# A minibinder against a Malassezia dehydratase

The binder covered a surface made of a helix, a neighbouring β-strand and the loops around them on 4a-hydroxytetrahydrobiopterin dehydratase from Malassezia.

Target sequence: MLLRLRSGWTLAPQPPADDRVQDTLPDALHKVYRFKNFRTAAAFVQQIGNESETQKHHPAILLEWGSVAVWWWSHALEGLHENDYIMAARTDKLAEHAEGYTP

Starting binder, 89 residues: GYYYFVLRLPFDAEDIEPIIVIVEDPDGDPPKPSLEPNPEIYFDPDDGRYYYEIVLRYDDDFDIDDPDFNPRIFIWWGNFGADDLDDNQ

Predicted starting complex, target first:
Amino acid sequence: MLLRLRSGWTLAPQPPADDRVQDTLPDALHKVYRFKNFRTAAAFVQQIGNESETQKHHPAILLEWGSVAVWWWSHALEGLHENDYIMAARTDKLAEHAEGYTP
Amino acid sequence: GYYYFVLRLPFDAEDIEPIIVIVEDPDGDPPKPSLEPNPEIYFDPDDGRYYYEIVLRYDDDFDIDDPDFNPRIFIWWGNFGADDLDDNQ
């Protein structure tokens, strides 16, 4: 499954709901997208939000200046599901057409 | 004067759990943005969606594109139960 994604995807622990819990968490699909500045990164986040709502599957996102980190996982399962890989690929497609994306 | 940055995140009305947004400043103590009180939820009749609107307010001499200013904005859609099974389930 991971081999079918564009470069940059890794298996990484899910982000904690708060900072006090840093014990081992189940894996998620994780990638960091680079952007020209904060405004273009933020616009990409809104595109992910629109796609996630359409597909009824939502990620965790870290938005920073020039950077969007994304985590996809399935809460109801102890591991990853095919939909997580589908959403990872959809996220890559959004990035390819996003203004300011610097792969 | 103030500079306003607005981030709008859609959600389904039937997914009533809040979107969790955390704003942090990982690079020390620059002027922190203020969130407007009680992030607004509004309905857009043109697309039939509800939106969670986050407004970050900065002083007007602030350059949001300055790489030395780096707010960290963590976003979780809180309705994981409905989304975690499968978009086809």

The binder's first strand lay along the target helix bearing F38, R39, A42 and Q46. Its fifth strand paired with target I61 and L63, and the preceding loop reached target W65. Each candidate was made from the best design so far, called the template, and compared with it. All structures and changes in binding were computed, and none was checked by measurement.

## The paired strand and its flanking loops

Due to the mutation of I to H at position 73, the predicted interaction was undermined. Histidine kept isoleucine's backbone pairing with target L63, added a hydrogen bond to that backbone and reached target F38. However, binder P71 lost F38, and binder D83 lost target H58. A polar ring may have fitted poorly among these hydrophobic side chains. Isoleucine stayed.

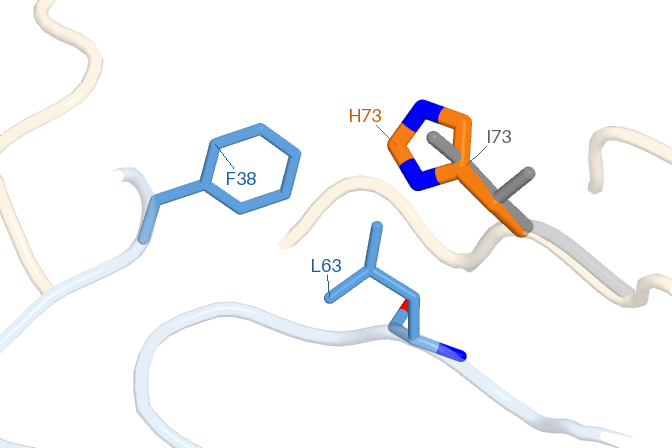
I to H at position 73 beside target F38 and L63, with the old side chain gray, the new one orange and target residues blue. Throughout, dashed lines are the polar contacts of just the one model drawn; only those that persist from model to model count as bonds in the text.

With W to M at position 77, predicted binding held steady. Methionine still lay against target G49, H58 and P59, giving up I61 but forming a backbone hydrogen bond with P59. A flexible hydrophobic chain apparently could stand in for the ring, though the template kept tryptophan.

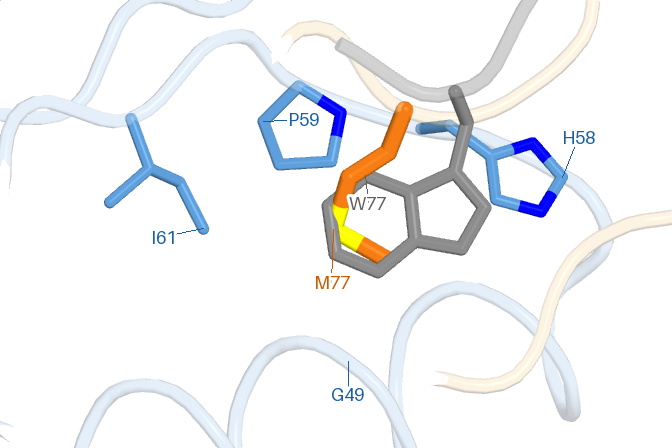
W to M at position 77, with target G49, H58, P59 and I61.

The next candidate combined R to Y at position 8, D to S at 65, W to Q at 77 and D to V at 83, and was predicted to bind far more weakly than the template. No reliable bound arrangement emerged. The mutations removed the charge that paired with target R39, the ring against target I61 and the side chain bonded to target H58, but none could be blamed individually.

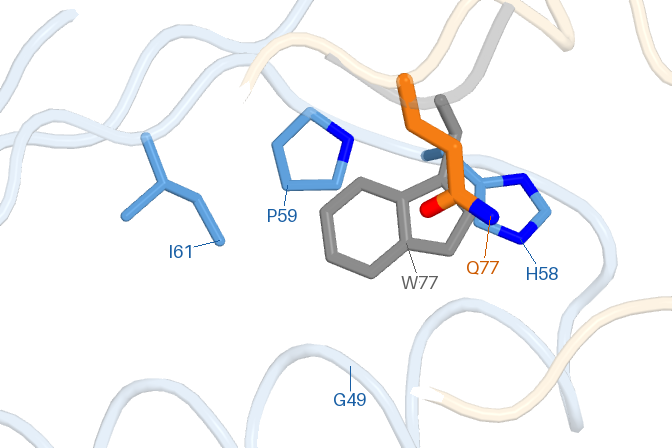
W to Q at position 77, with target G49, H58, P59 and I61.

## The loop beside target F38 and W65

For predicted binding, N to A at position 70 was beneficial. Asparagine had hydrogen-bonded to the backbone of target W65, whereas alanine nestled against both W65 and target F38. Binder D65 also gained hydrogen bonds to the backbone of target F38 and R39. A small nonpolar group probably suited this aromatic corner and let the loop settle. This candidate became the template.

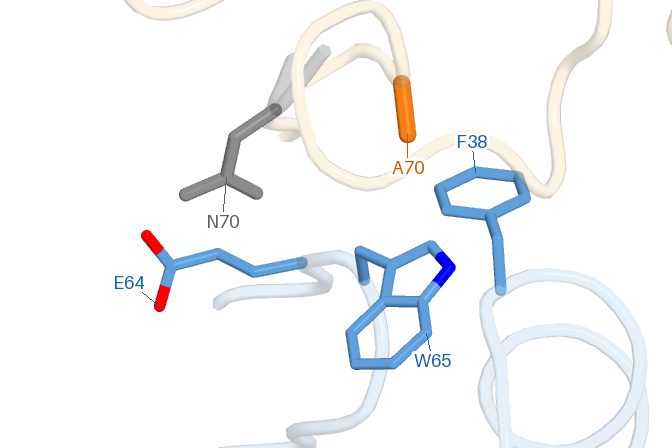
N to A at position 70, with target F38, E64 and W65.

The calculation estimated that D to G at position 65 did not appreciably change binding. Glycine kept the backbone hydrogen bond to target W65 but lost the salt bridge to target R39 and the other contacts with N37, F38 and R39. The contacts did not explain why this cost so little. Aspartate was retained.

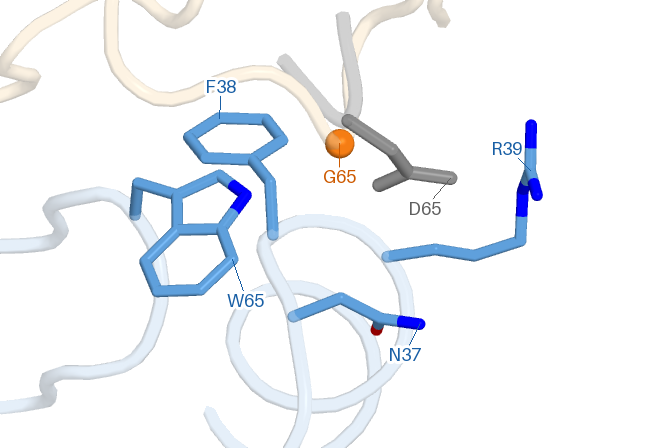
D to G at position 65, with target N37, F38, R39 and W65.

The variant with I to A at position 64 was dropped, as it was expected to bind less well. Isoleucine had rested against target F38 and R39, while alanine only grazed target W65. Binder D65 also lost its hold on target N37 and the F38 backbone, suggesting that isoleucine both covered the helix and braced the loop.

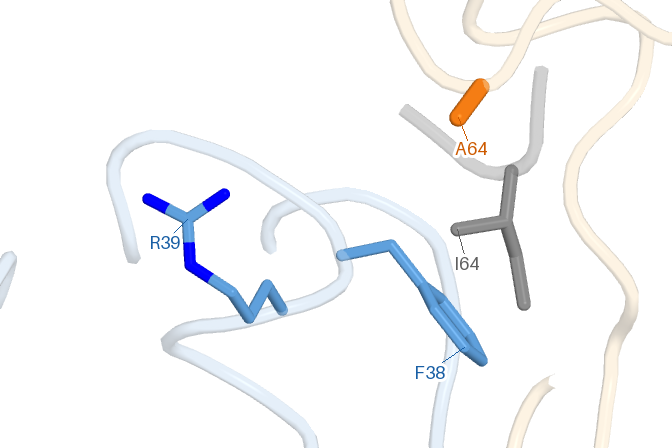
I to A at position 64, with target F38 and R39.

## Both strands and the surrounding loops

Due to V to N at position 6, L to I at 7, I to V at 73 and W to Y at 76 together, the modelled interaction was reinforced. N6 merely brushed target Q46, while I7 kept leucine's contact with Q46 and added target A42. V73 preserved the pairing with target L63. Y76 lay against target A17, A60 and W73, where tryptophan had met A17, W73 and H75. Isoleucine and valine favor β-strands, which may have helped, but no single mutation could be credited. All four entered the template.

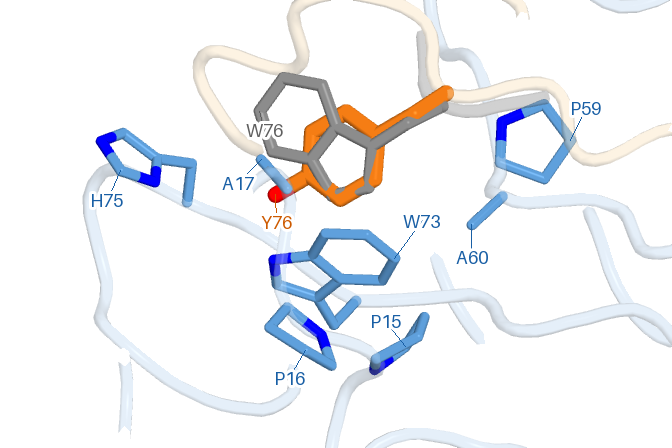
W to Y at position 76, with target P15, P16, A17, P59, A60, W73 and H75.

With L to W at position 85, computed binding was essentially unchanged. In this template leucine had no lasting contact with the target, and tryptophan found none either, so the extra bulk presumably had nothing to bury. It was not adopted.

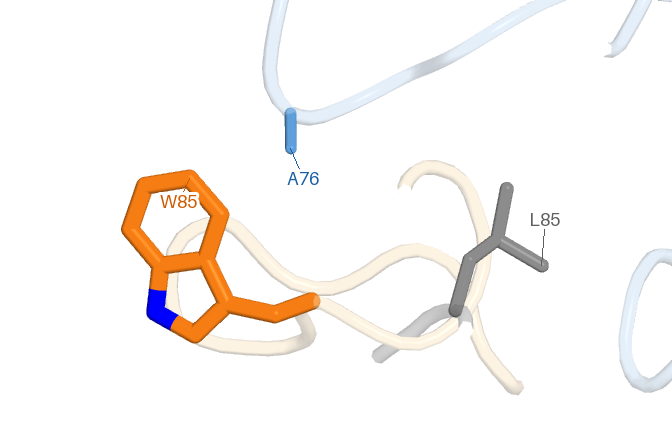
L to W at position 85 and target A76, with the old binder laid onto the new pose.

Against the template, a candidate with P to S at position 67, A to F at 70, P to I at 71 and F to P at 74 was far weaker in prediction. It could not be placed on the target with confidence. The original loop residues had fitted around target F38 and W65, and binder F74 against target P15, A60 and L62. Phenylalanine may have crowded the loop, or proline distorted the strand, but the effects were not separated.

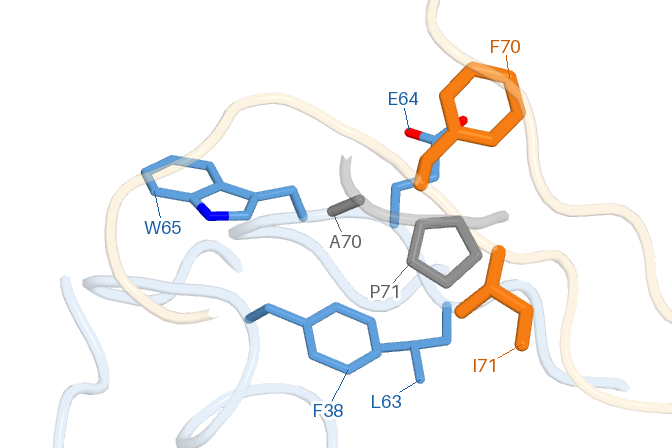
P to I at position 71 and A to F at 70, with target F38, L63, E64 and W65.

For predicted binding, A to R at position 82 was neutral. Alanine had made no stable contact, and arginine brought its positive charge near that of target K56. Any repulsion was apparently mild, perhaps screened by water. Alanine remained.

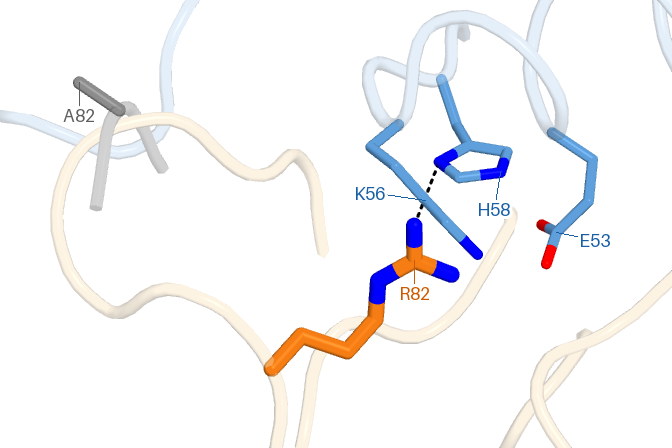
A to R at position 82 and target E53, K56 and H58, with the old binder laid onto the new pose.

On the current template, D to G at position 65 was estimated to diminish binding. Again the contacts with target N37, F38 and R39 vanished, leaving the backbone bond to W65, and this time binder R49 also lost target E53. Since the same mutation had been neutral earlier, the value of aspartate seemed to depend on the surrounding design. It was kept.

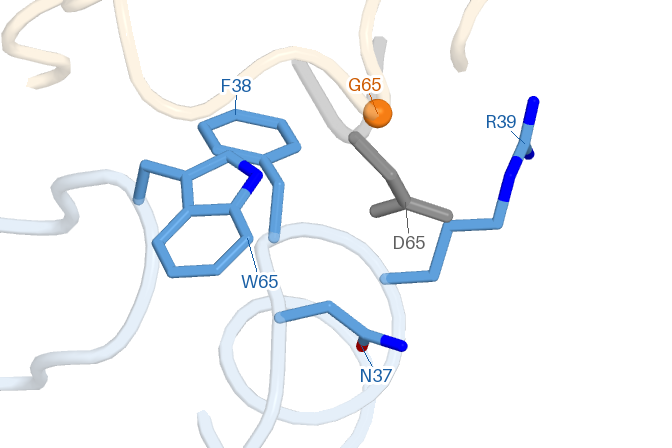
D to G at position 65, with target N37, F38, R39 and W65.

The variant with Y to F at position 76 brought neither gain nor loss in predicted binding. Phenylalanine kept the contacts with target A17, A60 and W73 and added P15, while binder F74 lost A60. The hydroxyl therefore appeared dispensable, although tyrosine stayed in the template.

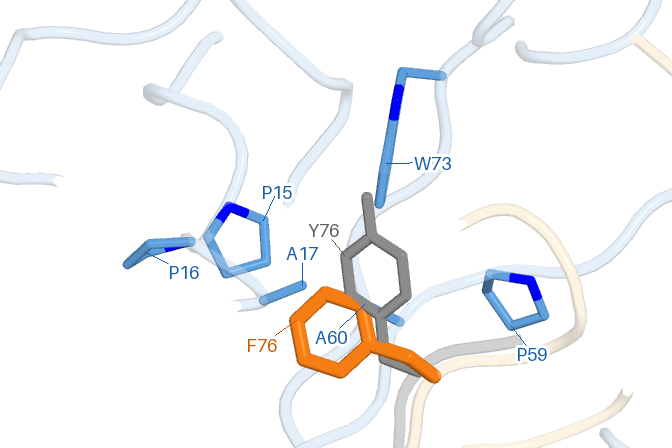
Y to F at position 76, with target P15, P16, A17, P59, A60 and W73.

Due to D to N at position 12, D to S at 65, V to G at 73 and F to L at 74, the predicted interaction was severely undermined. No dependable complex was obtained. The set removed an unfavorable charge near target E53, but also the salt bridge to target R39 and side-chain bulk against target L62 and L63. Glycine may additionally have loosened the paired strand, though its share was unknown.

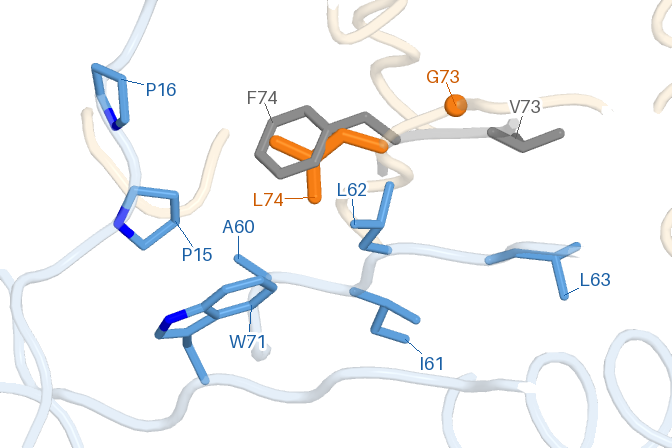
F to L at position 74 and V to G at 73, with target P15, P16, A60, I61, L62, L63 and W71.

## The helix face and the adjoining strand

With F to Q at position 5, predicted binding weakened. Glutamine touched the same target residues, F38, R39 and A42, but binder I7 lost target Q46 and binder D65 lost target N37. A polar amide was probably a poor substitute for a ring on this largely nonpolar patch. Phenylalanine was retained.

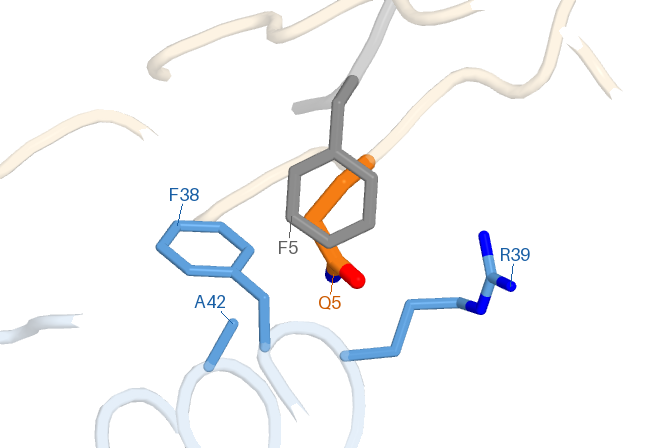
F to Q at position 5, with target F38, R39 and A42.

Compared with the template, I to V at position 75 gave weaker computed binding. The backbone pairing with target I61 survived, yet the binder shifted: its F5 lost target R39, and its I7 lost target A42 and Q46. The extra carbon of isoleucine may have helped seat the binder against the helix, and the template kept it.

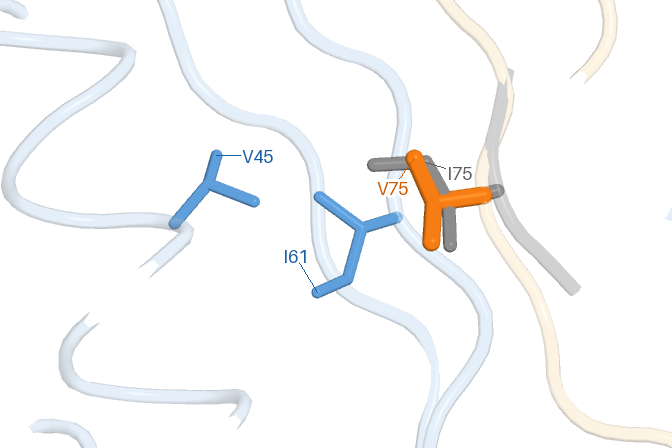
I to V at position 75, with target V45 and I61.

For predicted binding, Y to R at position 3 was beneficial. Tyrosine had hydrogen-bonded to target R39 in the starting design, but by now it made no persistent contact, and neither did arginine. The contacts thus offered no explanation for the gain. Arginine was carried into the template.

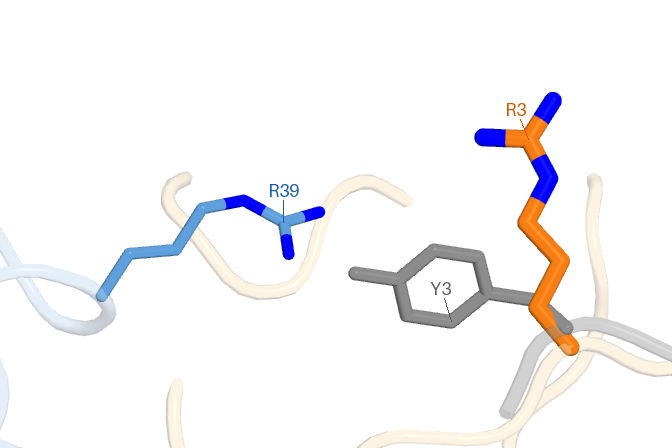
Y to R at position 3, with target R39.

## The tail, the strands and the contact loop

Together, D to V at position 65, Y to Q at 76, N to Q at 88 and Q to I at 89 were estimated to diminish binding greatly. V65 kept only the backbone bond to target W65, and Q76 traded target A17 for A60 while still meeting W73. The binder's tail lost its hydrogen bonds to target H57 and H58, with Q88 touching target A76 instead. These losses plausibly added up, and the set was discarded.

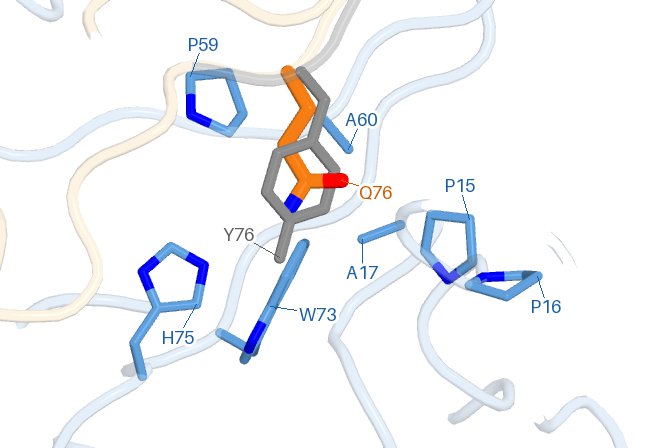
Y to Q at position 76, with target P15, P16, A17, P59, A60, W73 and H75.

The variant with I to G at position 7, P to K at 10, L to Y at 56 and N to L at 79 was dropped, being predicted to bind far worse. G7 lost target A42 and Q46, and the backbone of K10 bonded to Q46, whereas proline had lain against target G49 and E53. Y56 still met target F38, while L79 lost a marginal contact with target H58. The binder shifted and its F5 left the helix, suggesting that the mutations collectively unseated the first strand.

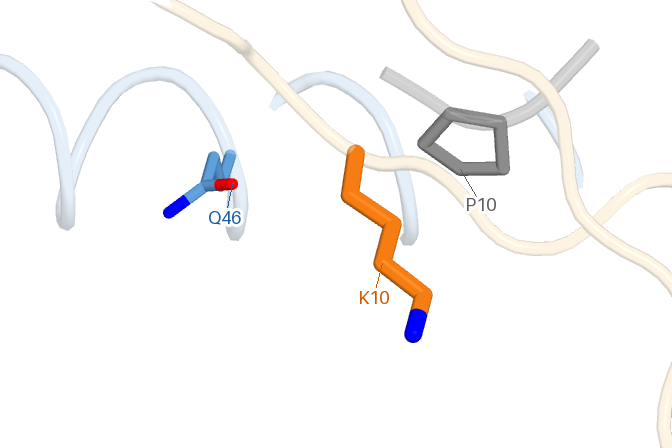
P to K at position 10 and target Q46, with the old binder laid onto the new pose.

Due to I to F at position 64, the predicted interaction was undermined. Phenylalanine made a backbone hydrogen bond to target W65 but lost isoleucine's contacts with target F38 and R39, and binder D65 lost its bonds to their backbone. Since alanine had also fared worse, the site seemed to require a particular shape as well as hydrophobicity. Isoleucine stayed.

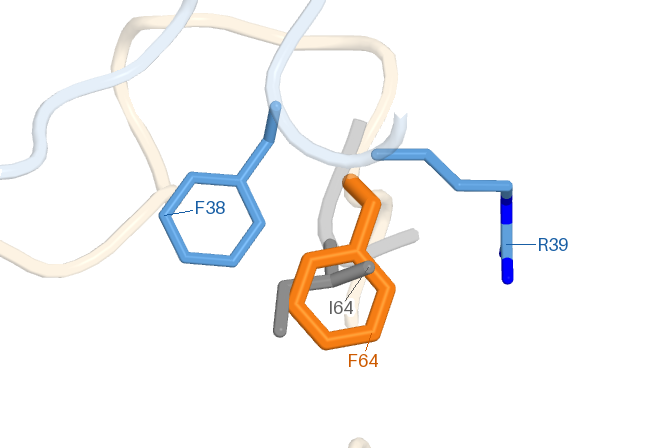
I to F at position 64, with target F38 and R39.

## What the target surface favored

The best design carried R3, N6, I7, A70, V73 and Y76. It was predicted to bind far better than the starting design, with a confidently modelled interface.

Final binder: GYRYFNIRLPFDAEDIEPIIVIVEDPDGDPPKPSLEPNPEIYFDPDDGRYYYEIVLRYDDDFDIDDPDFAPRVFIYWGNFGADDLDDNQ

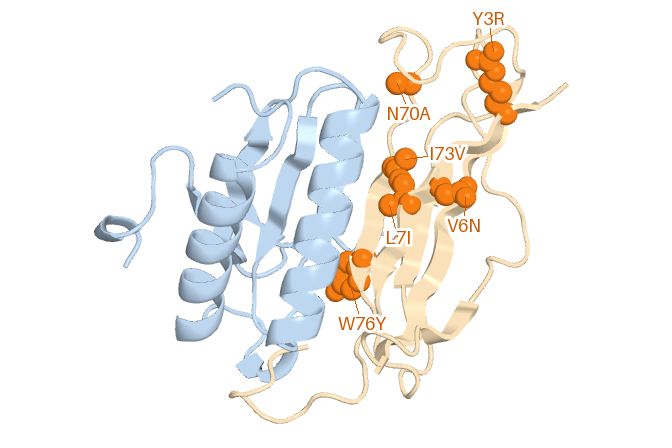
The whole final complex, with the target pale blue, the binder pale orange and side chains that differ from the start as orange spheres.

The predictions favored nonpolar cover for the target helix around F38, R39 and A42: an aromatic ring at binder position 5, isoleucine at 64 and a small alanine at 70, with I7 extending the contact toward target Q46. Aspartate at binder position 65 supplied a salt bridge to target R39, although its value depended on the template.

Along target I61 to L63, they favored backbone pairing supported by branched hydrophobic residues, valine or isoleucine at binder position 73 and isoleucine at 75. Tyrosine and phenylalanine served equally at 76, as did tryptophan and methionine at 77, while the mutations at 82 and 85 made little difference.

The predictions argued against polar replacements at binder positions 5 and 73, a much smaller or bulkier residue at 64, and shortening the side chain at 75. Glycine or proline introduced into the contacting strands also warranted caution, though these appeared only alongside other mutations.